Substitutions in a minibinder against PLAT domain-containing protein 3

The target was PLAT domain-containing protein 3 from Arabidopsis thaliana.

Target sequence: MSLRLYDSYGQDAVISDLVSWGGLMGPFHDYFERGNLDIFSGLGSCLSGPVCAMNLTSDGSGDHHGWYCNYVEVTMSESRRRSCSQEKFEVEQWLARDASPYEL

Starting binder sequence: SARARKRELDMRMARRKAEADDEAADELLRRGVSESELDRAANYTIYVNQGGESEADLREWVRILERTLQSPPFERDAERIARQIIREALQ

In silico complex, binder last:
Amino acid sequence: MSLRLYDSYGQDAVISDLVSWGGLMGPFHDYFERGNLDIFSGLGSCLSGPVCAMNLTSDGSGDHHGWYCNYVEVTMSESRRRSCSQEKFEVEQWLARDASPYEL
Amino acid sequence: SARARKRELDMRMARRKAEADDEAADELLRRGVSESELDRAANYTIYVNQGGESEADLREWVRILERTLQSPPFERDAERIARQIIREALQ
């Protein structure tokens, strides 16, 4: 699963594989499974403003071709600017190969 | 409430990551990396919920965040971030 985050100034941050990038749940946790909660943490490209949109994408190559997503919440912080923002994207649908961009 | 606790822990994690990044940046500057090469990344925490937003769901996130904040991986995360900054500067 990959995630692309956008600001309103045309910058984006791309996370190609969320699990390997920063999965925090433990080695036996099934990420992107119905009923589960996933937390990811890591480093990405800087944005010029708060996150206002996202695109969550699956390549569809796993044993399961779809999964349910209730919501995605993103907290972004920058050490040198000491800025922080948090945004929540209500999804509430089954996701397969591609997800539409979700805007605030 | 669990929601308030989750928000508090989320902000504490963001603050601790920022502190680790400042420490890594200071170390890189001491090693001769230019300041212009340091300012290239932001920290992200991403929550994906595939269930309901119950008290139990939120307590699960609180438990994971508390465990993460008590763990030395933040020191390793700072080192990983520093190595990423150096890799990008050397491209």

All structures and outcomes described here were predicted by computation, and none was checked by experiment.

The first candidate combined D21M, A41R and E60R, and computed binding went up sharply. In the binder's first helix, D21 had only grazed target S79, whereas M21 rested against target L43. Loop residue A41 had leaned on that leucine, while R41 merely brushed it and its neighbours. In the second helix, R60 gained a hydrogen bond to the backbone of target G35. Covering a leucine with methionine and adding a polar contact could both have helped, but their shares could not be separated. This candidate became the parent.

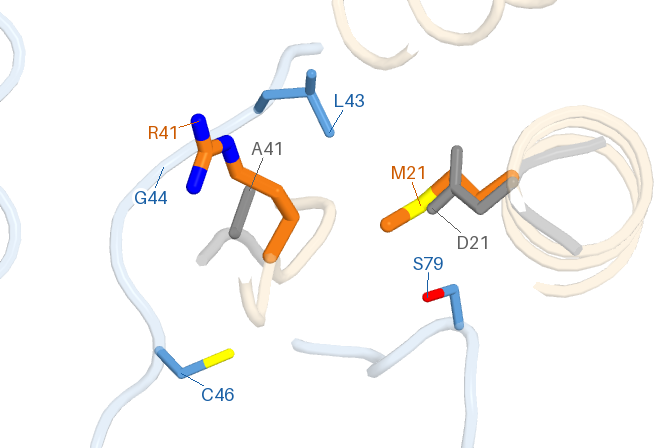
A41R and D21M, with old side chains in gray, new ones in orange, and target L43, G44, C46 and S79 in blue. The close-ups each come from a single predicted structure, whose polar contacts are dashed; the text follows the consensus of the predictions, so the two can differ.

With M21N, the modelled interface deteriorated severely. The shorter, polar asparagine hardly reached target L43, and the salt bridge between binder K6 and target E73 also disappeared. This suggested that a long, nonpolar side chain suited position 21, and the parent kept its methionine.

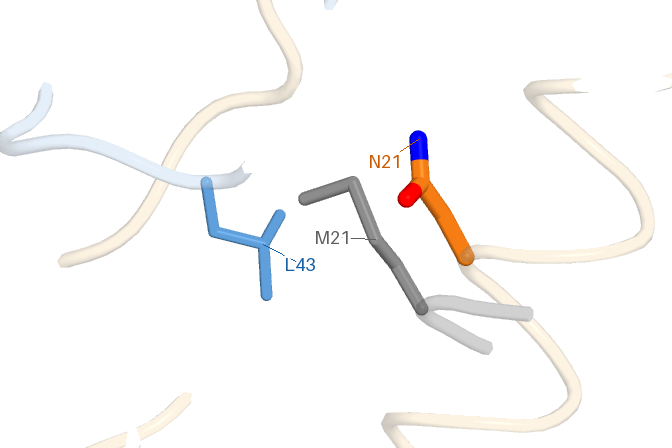
M21N beside target L43, with the old binder laid onto the new pose.

Next came D77Q in the third helix, and the modelled interface improved. Aspartate had touched target L24 and hydrogen-bonded to target S41. Glutamine kept the bond to S41, lay against that serine and also bonded to its backbone, while binder P73 and F74 took up contact with L24. An amide can donate hydrogen bonds where a carboxylate normally cannot, which may explain the gain. The substitution was carried forward.

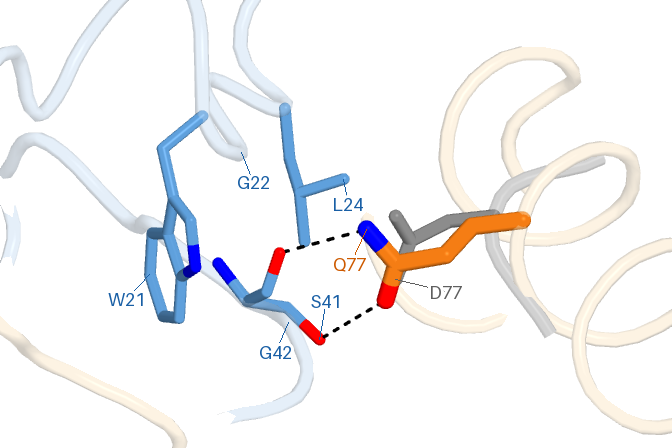
D77Q with target W21, G22, L24, S41 and G42.

I46K, in the middle of the binder's strand, sent computed binding far down. Isoleucine had sat among target L3, W21, F40 and V74. Lysine preserved the backbone pairing with F40 and reached target L18 and V72, but lost W21 and V74. Placing a charge in such a hydrophobic pocket was the likely cost, and the parent was retained.

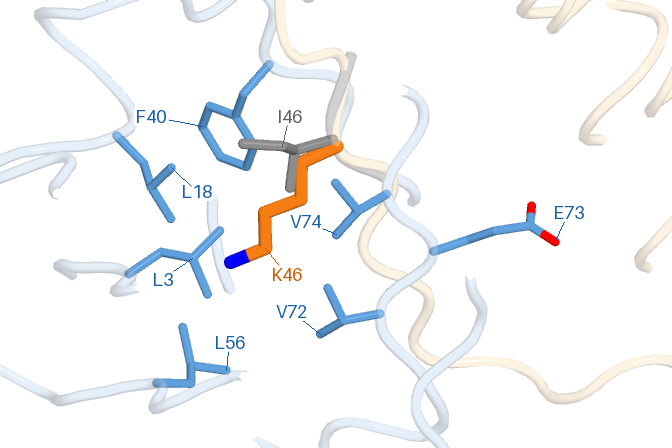
I46K among target L3, L18, F40, V72 and V74.

A candidate carrying A42L, G52Y and Q77T made the modelled interface deteriorate greatly. Binder L42 kept the backbone pairing with target G44 and the contact with C46, but exchanged target M76 for E78. Binder Y52 met target Y68, where glycine had only skimmed N70. Binder T77 touched target L24 and gave up the hydrogen bonds to S41. That loss plausibly contributed, although no single substitution could be blamed, and none was kept.

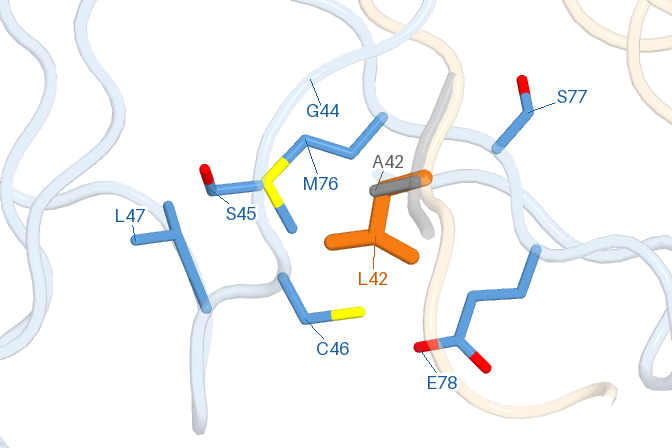
A42L with target G44, C46, M76 and E78.

Q50S, in the loop after the binder's strand, left computed binding about level. Glutamine had lain against target F32, N36, W67 and Y68 and hydrogen-bonded to D38 and the backbone of E33. Serine retained the W67 contact and the backbone pairing with target G35 and N36, and bonded to the backbone of Y68. Since so much side-chain contact could go without penalty, the main chain seemed to matter more here. The parent did not change.

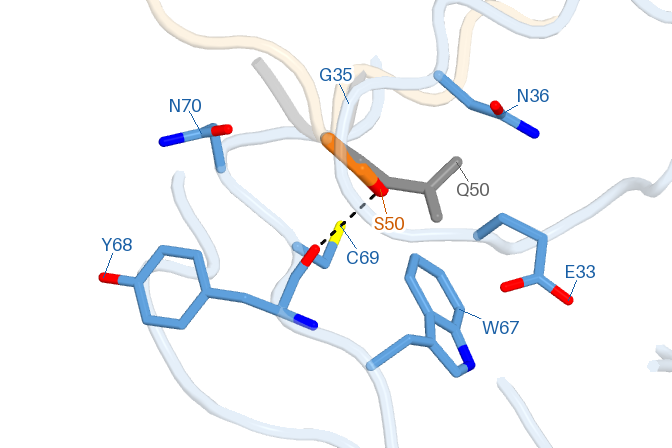
Q50S with target E33, G35, N36, W67 and Y68.

After D22E in the first helix, computed binding went down. Aspartate had formed both a hydrogen bond to target S79 and a salt bridge to target R82. Glutamate held the salt bridge and lay along R82, but no longer bonded to S79. With the charge unchanged, the extra length probably fitted this target loop less well, and D22 stayed.

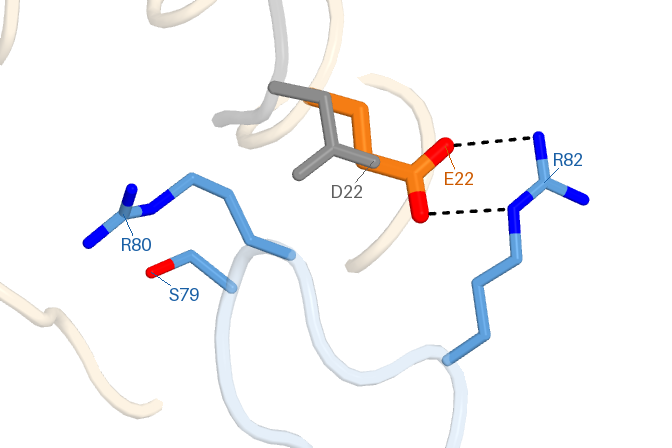
D22E beside target S79, R80 and R82.

Q77E caused the modelled interface to deteriorate. Glutamate still touched target S41 and bonded to its side chain, but the bond to its backbone was gone. The two side chains are nearly identical in shape, so the result pointed to the added charge or the missing hydrogen-bond donor, in agreement with the earlier comparison of aspartate and glutamine. The parent kept Q77.

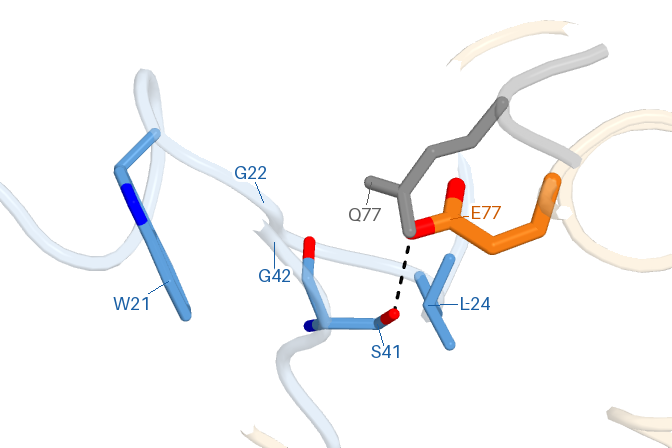
Q77E with target W21, G22, L24, S41 and G42.

The next candidate carried D26W in the first helix, and computed binding went down steeply. Neither residue made a lasting contact with the target, so direct contacts did not explain the result. An indirect effect on the helix or its placement was possible, as nearby binder D22 lost its bond to target S79. The substitution was dropped.

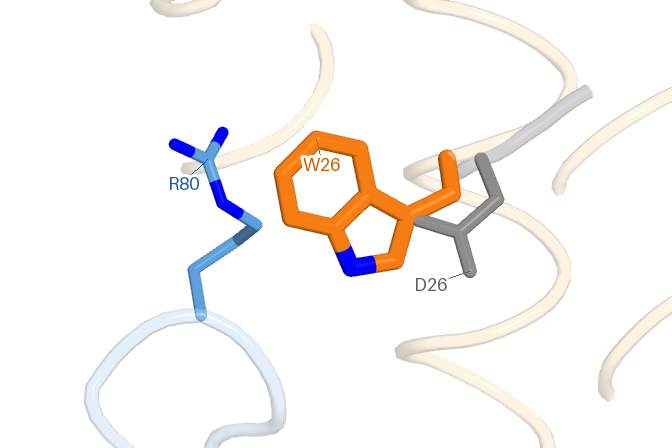
D26W shown with target R80.

When D10R, E53G and W61L were made together, the modelled interface deteriorated. Binder R10 formed a salt bridge with target E73 and still bonded to Q86, but lost the aspartate's hold on target T75. Glycine at 53 removed both a contact with target Y71 and a salt bridge to K88, though it also relieved a close approach to the like-charged E90. Binder L61 touched target L37 but not N36, whereas tryptophan had reached both. The losses apparently outweighed the new salt bridge, with individual effects unresolved, and the parent stood.

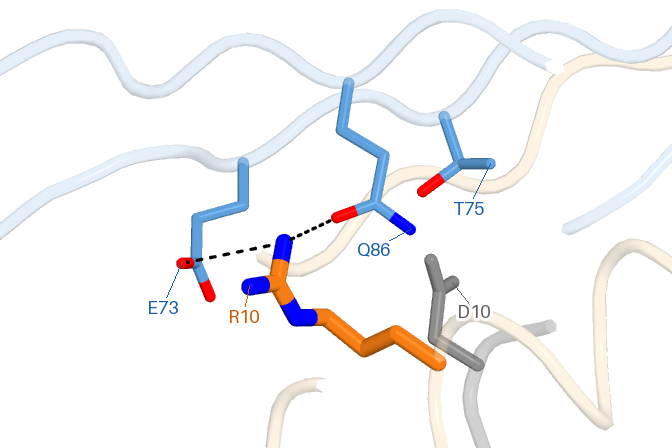
D10R with target E73, T75 and Q86.

Q77S nudged computed binding up slightly. Serine kept only the hydrogen bond to the backbone of target S41, the one that both acidic residues had lacked, suggesting that a small neutral donor was enough. Elsewhere, binder R41 paired with the backbone of target S79, binder N43 bonded to target S41, and binder M21 moved from target L43 to E78. These shifts may also have played a part. This candidate became the parent.

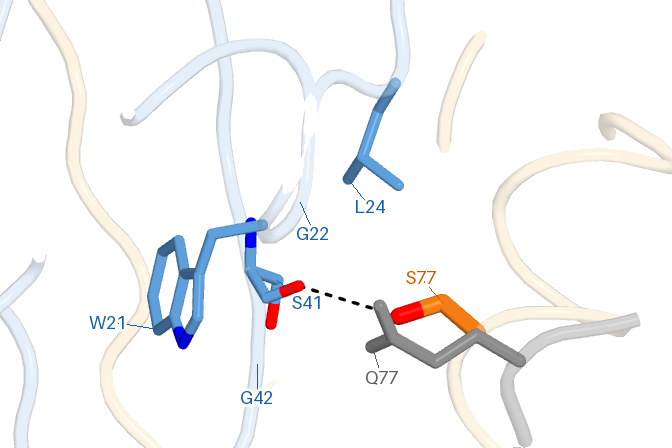
Q77S with target W21, G22, L24, S41 and G42.

With Q50G, the modelled interface improved a little. Glycine gave up the glutamine's contacts with target F32, E33, R34, D38 and W67, leaving just the backbone pairing with G35 and N36. No new contact accounted for the gain, although glycine's conformational freedom might have let the loop pair with less strain. G50 was carried forward.

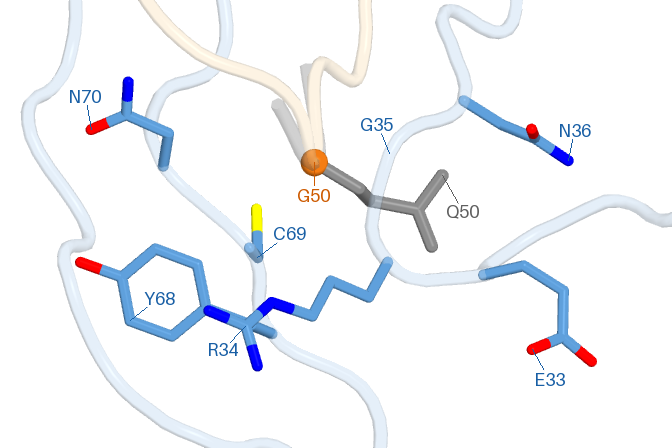
Q50G with target E33, R34, G35 and N36.

The combination of A42I, T45I and G50L left the modelled interface about as good as the parent's. Binder I42 added contacts with target M76 and E78, and L50 filled the space beside target F32, E33, R34, N36 and W67. Binder I45 lost the threonine's hydrogen bond and contact with target S41. Backbone pairing survived at all three positions, and the extra nonpolar contact brought no evident net benefit. The parent was kept.

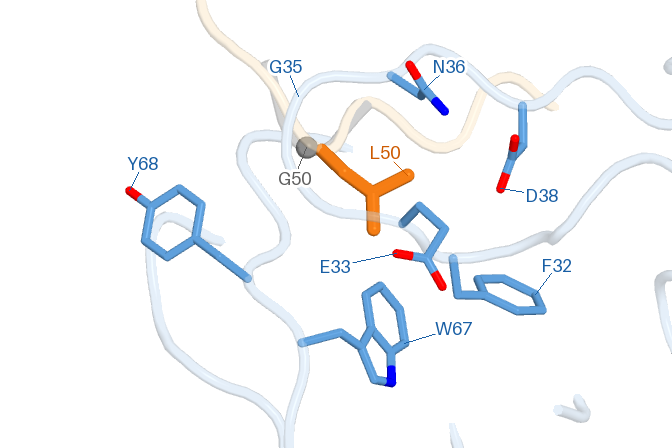
G50L with target F32, E33, G35, N36 and W67.

T45I alone made no appreciable difference to computed binding. Isoleucine again lost the interactions with target S41 while preserving the backbone pairing with target T75. Both residues are beta-branched and suit a strand, which may be why the hydroxyl was dispensable. Binder D10 also lost its hold on T75, so that loss, seen in several poorer candidates, was unlikely to explain them by itself. T45 remained in the parent.

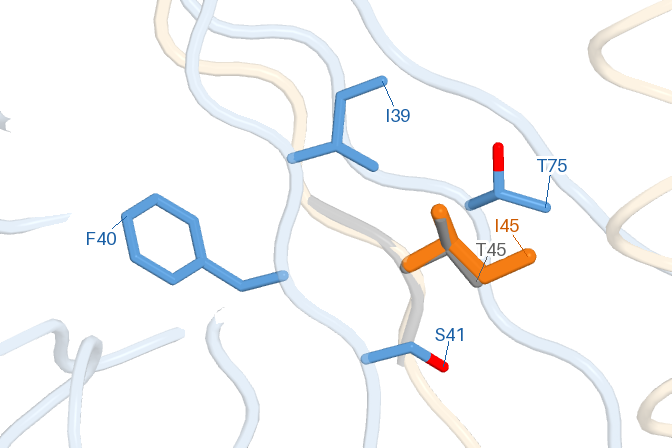
T45I with target I39, F40, S41 and T75.

Y47H, also in the strand, brought computed binding down by a large margin. Tyrosine had spread across target L37, I39 and E73. Histidine kept the backbone pairing with E73, but its side chain rested only on I39. The smaller, more polar ring probably covered this largely nonpolar patch poorly, and the substitution was not kept.

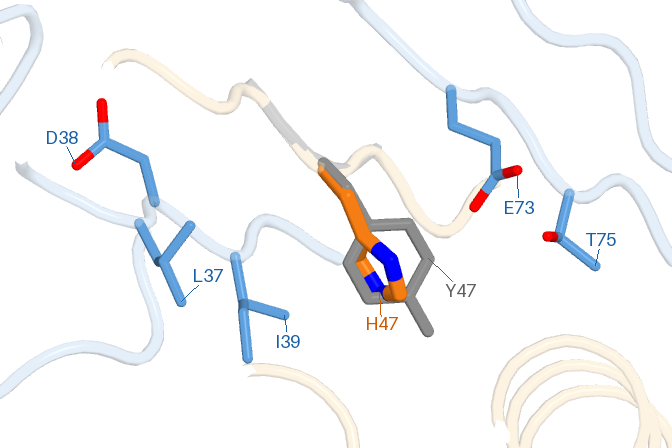
Y47H with target L37, I39 and E73.

The best design overall was the parent left by Q50G. It differed from the start by D21M, A41R, Q50G, E60R and D77S, and its interface was modelled with confidence and greatly improved over the starting one.

Final binder sequence: SARARKRELDMRMARRKAEAMDEAADELLRRGVSESELDRRANYTIYVNGGGESEADLRRWVRILERTLQSPPFERSAERIARQIIREALQ

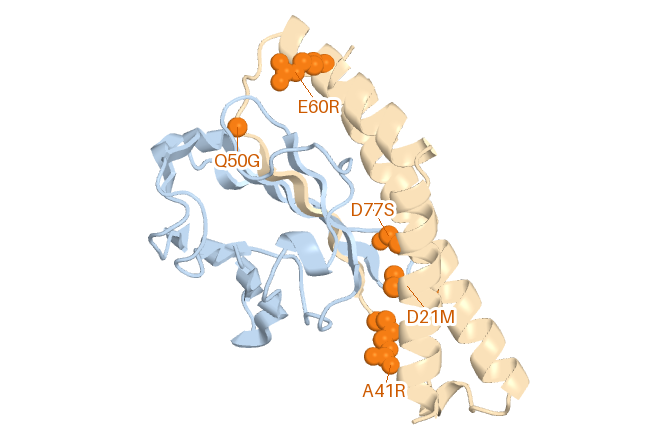
The whole final complex, with the target in pale blue, the binder in pale orange and side chains that differ from the start as orange spheres.

The predictions favored a binder whose strand, at positions 42 to 49, paired with target strands on both sides, along D38 to G44 and N70 to S77. Position 46 called for a hydrophobic side chain among target L3, W21, F40 and V74, and position 47 for a large ring such as tyrosine over target L37 and I39. Binder Y44 and V48 also sat against hydrophobic target residues, though neither was varied. Away from the strand, the models preferred methionine at 21, aspartate over glutamate at 22, and a neutral donor at 77, serine or glutamine, that reached the backbone of target S41. Binder R41 and R60 belonged to a favorable combination but were never assessed alone. Position 45 accepted threonine or isoleucine, and position 50 appeared to need only its backbone bonds, with glycine slightly ahead.

The predictions disfavored a charge in the pocket at 46, a smaller polar ring at 47, a short polar residue at 21, an acid at 77 and tryptophan at 26, even though that position had no lasting contact with the target. Extra bulk at 42 and 50, tried only in combinations, offered no computed advantage.